Mutating a minibinder against the methyltransferase RsmD

The target was the 16S rRNA (guanine(966)-N(2))-methyltransferase RsmD from Candidatus Pelagibacteraceae.

Target sequence: MRIISGKFRNTKLFIPPSKETRPLKDITKESIFNTLLHFKKLPFKFKNAKILDLYSGTGSFGLECLSRDASKVTFVENNKNALKILQKNIYKLNIEKKTSVIEYSVLNYLSNIDNFNYRVDLIFLDPPYKERNIFELIDSIIKANILKKNGIVVIHRNKKSKDNYPNNFKILDIRKYGASKIIYGNLAF

Starting binder sequence: QEAAALFFSYASFFEPIDDTFEQFPKFPNRYRARARNKNTGDLLEVTFEFEDGEVFIPRIEKLD

Predicted starting complex, target first:
Amino acid sequence: MRIISGKFRNTKLFIPPSKETRPLKDITKESIFNTLLHFKKLPFKFKNAKILDLYSGTGSFGLECLSRDASKVTFVENNKNALKILQKNIYKLNIEKKTSVIEYSVLNYLSNIDNFNYRVDLIFLDPPYKERNIFELIDSIIKANILKKNGIVVIHRNKKSKDNYPNNFKILDIRKYGASKIIYGNLAF
Amino acid sequence: QEAAALFFSYASFFEPIDDTFEQFPKFPNRYRARARNKNTGDLLEVTFEFEDGEVFIPRIEKLD
Repeated sequence: MRIISGKFRNTKLFIPPSKETRPLKDITKESIFNTLLHFKKLPFKFKNAKILDLYSGTGSFGLECLSRDASKVTFVENNKNALKILQKNIYKLNIEKKTSVIEYSVLNYLSNIDNFNYRVDLIFLDPPYKERNIFELIDSIIKANILKKNGIVVIHRNKKSKDNYPNNFKILDIRKYGASKIIYGNLAF
Repeated sequence: QEAAALFFSYASFFEPIDDTFEQFPKFPNRYRARARNKNTGDLLEVTFEFEDGEVFIPRIEKLD
């Protein structure tokens, strides 16, 4: 697995020993980033963007954002083995000052930041395949008030999943790639 | 002291543990404390800082 584009292009990332986490496939990652760059309904710019990488694993998505000149990435992951590899990758790229590493559950993190004035431009949400309560996760994002007004949520799911979303979450696009689908959305006013 | 009180006023369910507060000599706006999540009982070590009127959390480490 490697950085695809930007200032760290072609850097090989440390990867898990293949049993605890599902890595984001390079083809799927490339497709997400191409959509974020070129899809007119997604007015997103990487430069100076603040990113929240939920269920980050070893950081493949968030680290790619930093390579493309995002200003800050917060990684939320509670698997200790994944976090060890994530920290090796952060150190390898010399980007410690641009990262936050949150060893906690996503729901507990989100429930404790609702009074903060820190907001992000993009949230990547990549829960385990078995996650059945996307509604609760999106609702927690909404209640945390962490997404900027024009911010975007990108959700990576099994393509067979059947999910419900809160009424004020608007789906902008859904793209399918092999066994996966990617949902792009924002918060309606 | 007052920085810790301010931070934990924002973090609704994190109860700070007395005598665990520390400052970073090389990062004067960065602090660390241990806290317990009142709802889950989780013991955490939280690194936080104040930057340009924003609260930022560089790190949370679960201790148990």

All structures and binding effects were predicted, not measured, and may be mistaken.

The first mutant, F14L+F56M, ranked worse than the starting design, which remained the incumbent. Binder F14 had rested against target Y104 and N112, and binder F56, on another strand, against target K72, S100 and Y118. Leucine made no lasting contact, and methionine only grazed target K72. Broad aromatic rings probably covered these surfaces better, although the cost could not be divided between the mutations.

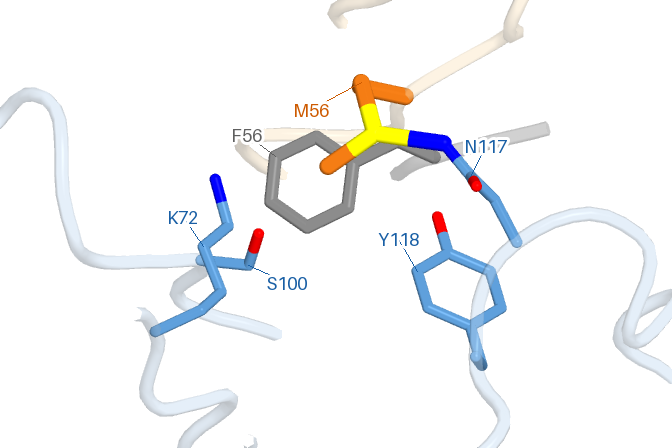
F56M beside target K72, S100, N117 and Y118, with the old side chain in gray, the new one in orange and target residues in blue. The close-ups each come from a single predicted structure, whose polar contacts are dashed; the discussion ignores those that don't recur across predictions.

E54D ranked about level with the incumbent and was not kept. Shortening this strand residue exchanged a salt bridge with target K50 for a hydrogen bond to target N117, while the backbone of binder Y10 gained a hydrogen bond to target N115. The gains may have offset the loss.

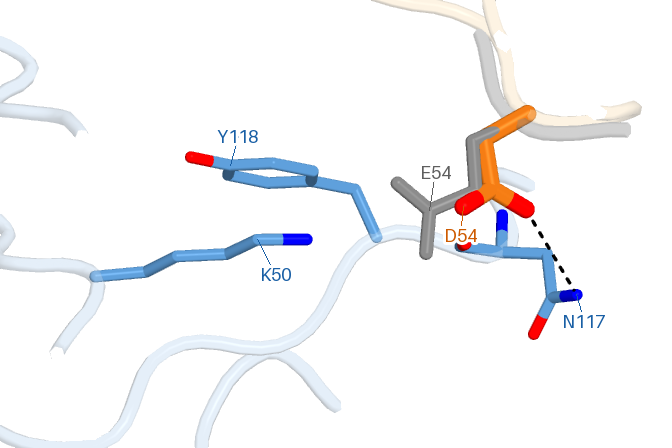
E54D with target K50, N117 and Y118.

The mutant S12V+V55A ranked worse. Binder loop residue 12 went from brushing target N112, D114 and N115 to having no stable contact, and binder Y10 slipped off target N115. Alanine at strand position 55 still met target F116 but presumably buried less of its ring. Either mutation could have been responsible.

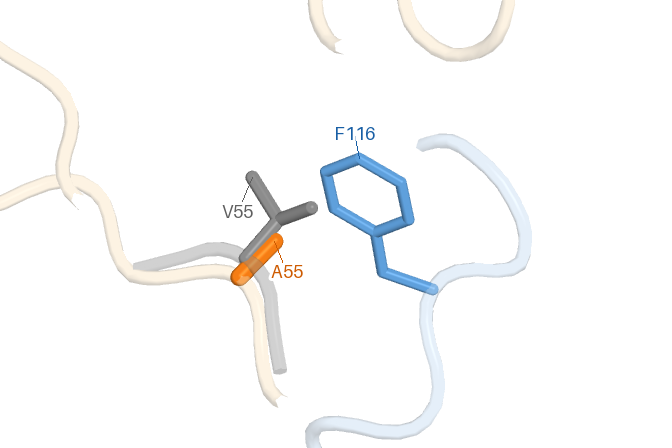
V55A with target F116.

L44F+E61T ranked far worse. In the incumbent's strands, L44 lay against target Y104 and E61 sat near the similarly charged target E103. The mutant could not be placed reliably on the target, so its contacts offered no explanation.

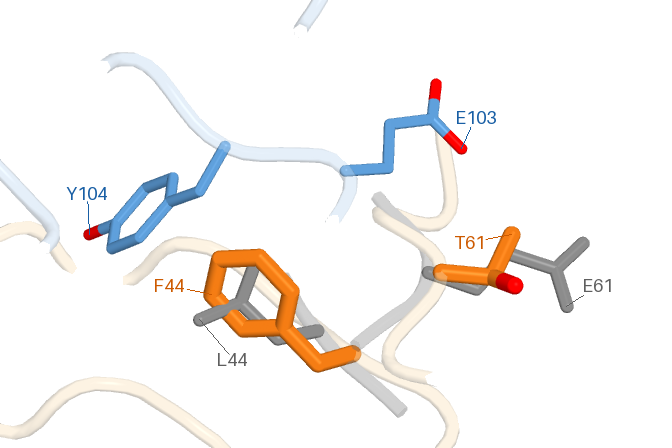
L44F+E61T with target E103 and Y104.

With Y10F+I60R, the design ranked far worse. The binder's helical Y10 had touched target N115 and F116, while its I60 had formed backbone hydrogen bonds with target V101 and E103 and packed against target I102. No dependable binding arrangement emerged for the mutant. A charged arginine might have been costly beside the nonpolar I102, but the loss of the tyrosine hydroxyl could also have mattered.

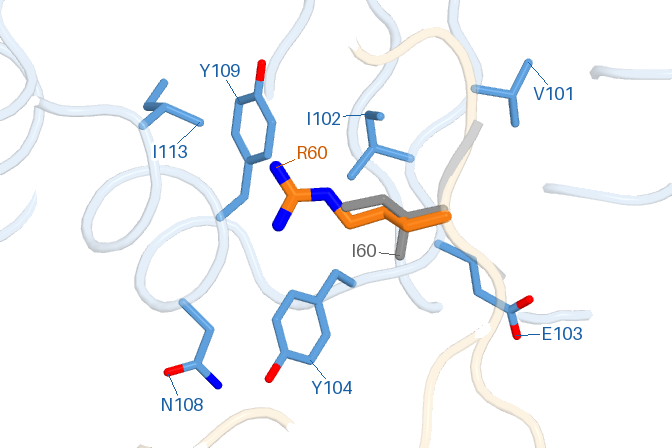
I60R, with the mutant laid onto the incumbent's pose, near target V101, I102, E103, Y104 and Y109.

E51D left the ranking essentially unchanged, and the incumbent stood. Glutamate at this strand position had formed a salt bridge with target K72, whereas the shorter aspartate found no consistent partner. The bridge apparently contributed little, as is common when water competes for the charges.

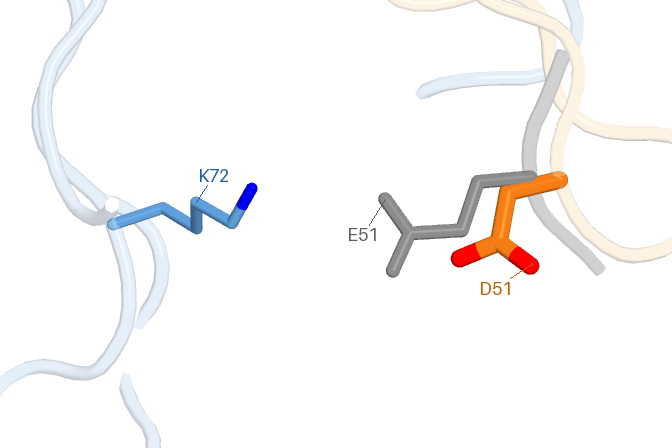
E51D with target K72.

The charge swap E61K+K62E ranked worse. Binder K61 lay against target E103, removing a pairing of like charges. Binder residue 62, formerly packed against E103, now bonded to its backbone and touched target Y104, and binder R59 gained a salt bridge to target E103. Elsewhere, however, binder F13, E54 and V55 lost interactions with target N112, K50 and F116, respectively. Those losses may have outweighed the gains along the strand.

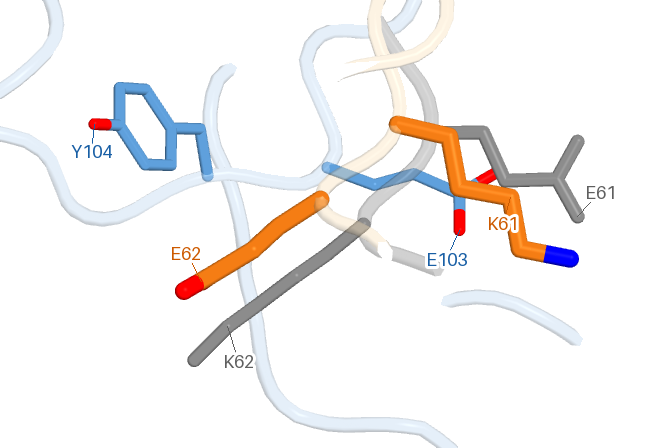
E61K+K62E with target E103 and Y104.

I60L ranked better and became the incumbent. Leucine preserved the backbone hydrogen bonds to target V101 and E103 and the packing against I102, and it also reached target Y104. Binder R59 gained contact with target V101 and a salt bridge to E103, and binder K62 paired with the E103 backbone. Moving the side-chain branch one carbon outward may have let the two strands fit more closely, compensating for contacts lost by binder Y10, F13 and F14.

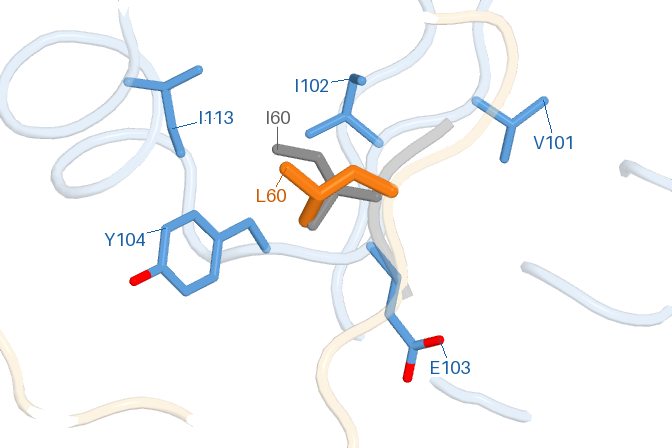
I60L among target V101, I102, E103, Y104 and I113.

Added to that design, A11F+S12P ranked better, and both mutations were carried forward. Alanine at loop position 11 had touched only target F116, whereas phenylalanine spread across target Y109, N112, I113 and F116. Proline replaced the serine's hydrogen bonds to target D114 with packing. Binder Y10 gained a backbone hydrogen bond with target D114, contact with N115 and a hydrogen bond to N117, although binder F7 left target F116. The new ring plausibly filled a largely hydrophobic patch while proline stiffened the loop, but neither mutation was tried alone.

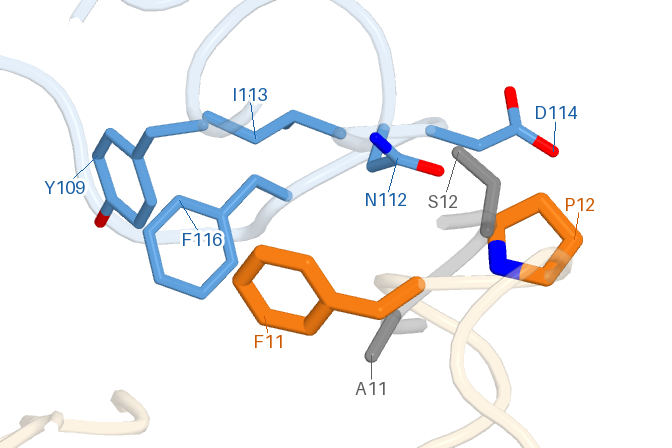
A11F+S12P, with the old binder laid onto the new pose, near target Y109, N112, I113, D114 and F116.

Y10R ranked far worse than this new incumbent. Tyrosine had lain along target N115, F116 and N117, with hydrogen bonds to D114 and N117, but arginine made only glancing contacts. Binder F11 also came away from target Y109 and F116, and binder P12 from target D114. The tyrosine thus seemed to help seat the adjoining loop.

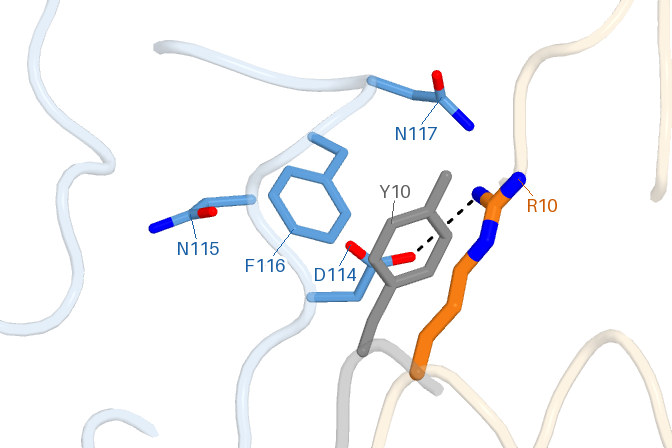
Y10R with target D114, N115, F116 and N117.

The pair Y10R+R59I ranked far worse. Binder R10 retained the backbone hydrogen bond with target D114, but the tyrosine's other contacts vanished, and binder F11 and P12 again lost packing. Isoleucine at strand position 59 could not replace the salt bridge to target E103 and scarcely reached target V101. Because Y10R alone had already been so damaging, the separate cost of R59I remained unclear.

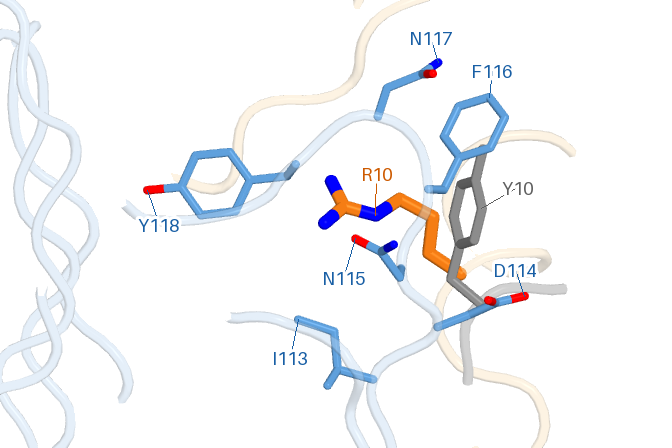
Y10R in the double mutant, beside target residues I113 through Y118.

E54A+I57Y ranked far worse. Binder I57 had nestled against target I102 and F116, with its backbone bonded to target S100. Tyrosine at this loop position instead met target K72 and the backbone of target K97, suggesting that it was too bulky for the original site. Alanine removed the salt bridge to target K50, and binder F11 lost target F116. E54D had given up that bridge without evident cost, which cast suspicion on I57Y without isolating it.

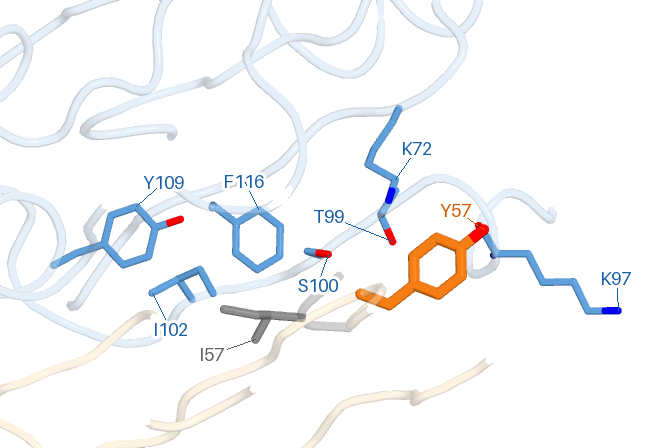
I57Y with target K72, K97, S100, I102 and F116.

The single mutation F11H ranked far worse. Where phenylalanine had covered target Y109, N112, I113 and F116, histidine merely skimmed N112, and neighbouring binder Y10 lost packing too. A smaller, more polar ring appeared poorly suited to this patch. The result supported a role for F11 itself in the earlier gain from A11F+S12P.

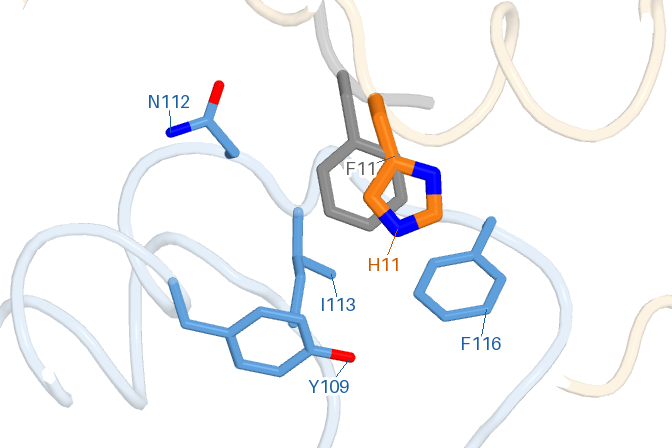
F11H with target Y109, N112, I113 and F116.

F13G+N39R ranked better and took over as the incumbent. The contacts did not explain why. Binder F13 had leaned on target N112, which glycine hardly reached, and binder N39 had brushed the same residue, whereas arginine had no regular target partner. Both positions were in loops, so an effect on the binder's own conformation was possible.

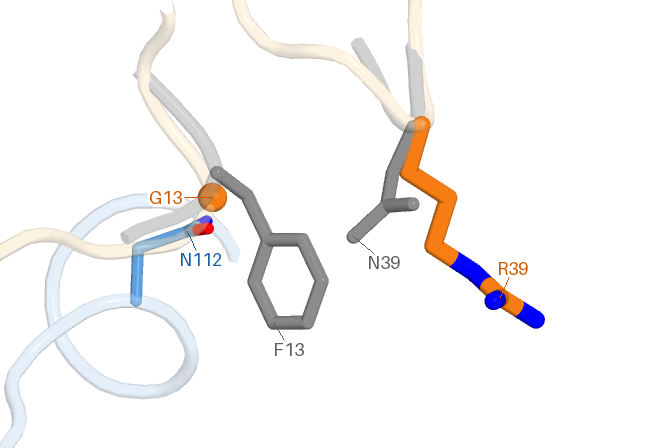
F13G+N39R with target N112.

Against that incumbent, Y10R+P58K ranked worse. Lysine at loop position 58 kept the proline's backbone hydrogen bond with target V101, and added a salt bridge to target E96 and hydrogen bonds to the backbones of target E96 and T99. Binder R10, however, retained only a faint contact with target N117, and binder F11 lost target Y109 and N112. The lysine may have partly made up for the missing tyrosine.

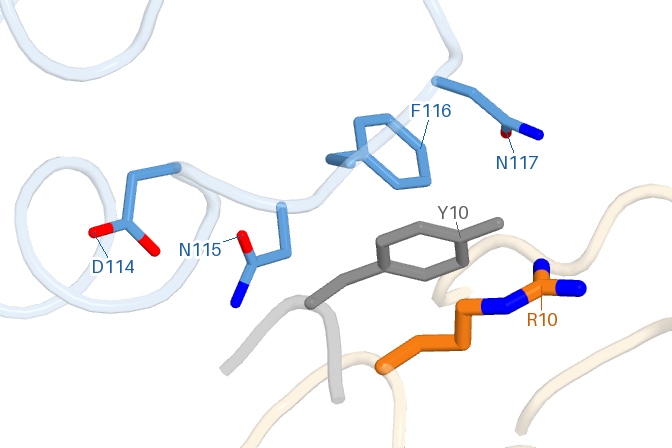
Y10R from the Y10R+P58K mutant, with target D114, N115, F116 and N117.

Y10R alone, on the same incumbent, ranked far worse. Arginine lay against target F116 but lacked the tyrosine's hydrogen bonds, and binder F11, P12 and F14 parted from target Y109, D114 and Y104, respectively. The steeper fall suggested that P58K had indeed softened the damage, although its value alongside Y10 was untested.

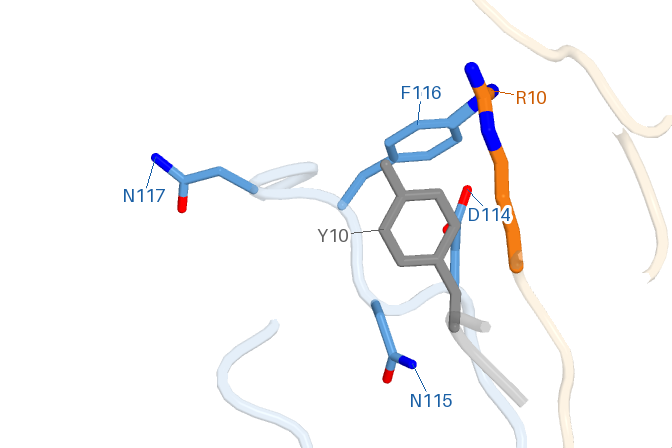
Y10R beside target D114, N115, F116 and N117.

The best design overall carried A11F+S12P+F13G+N39R+I60L. It ranked far better than the starting design, and its interface was predicted with confidence.

Final binder sequence: QEAAALFFSYFPGFEPIDDTFEQFPKFPNRYRARARNKRTGDLLEVTFEFEDGEVFIPRLEKLD

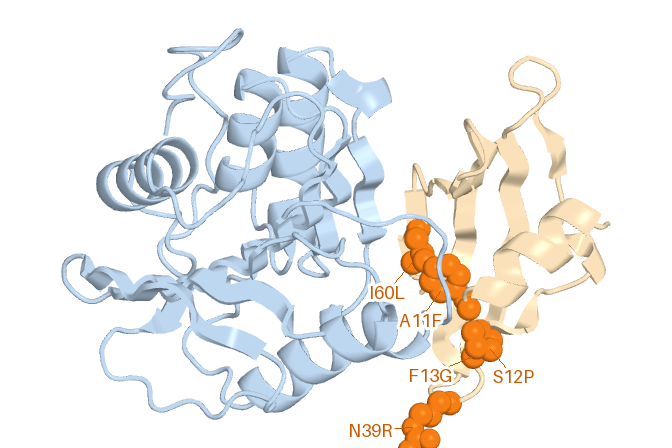
The final complex, with the target in pale blue, the binder in pale orange and side chains that differ from the start as orange spheres.

The predictions favored a binder that engaged two neighbouring features of RsmD. The first was the target surface from Y109 to N117. It called for tyrosine at binder position 10, combining packing with hydrogen bonding, and a hydrophobic ring at position 11, accompanied in the best design by proline at 12. The second was the target strand from S100 to E103, which bonded to the backbone of binder residues 57, 58, 60 and 62. Here the best design used aliphatic side chains, isoleucine at 57 and leucine at 60, with arginine at 59 meeting target E103. On the flanks, binder F14, N37, D42 and L44 surrounded target Y104, binder V55 touched target F116, and binder F56 covered target K72 and Y118.

The clearest substitutions to avoid for predicted binding were arginine at 10 and histidine at 11. Tyrosine at 57, arginine at 60, phenylalanine at 44, alanine at 55, the charge swap at 61 and 62, and removal of the rings at 14 and 56 were also suspect, though seen only in double mutants. Binder positions 51 and 54 each tolerated a shorter acid, suggesting that their salt bridges mattered less than well-fitted hydrophobic packing and backbone pairing.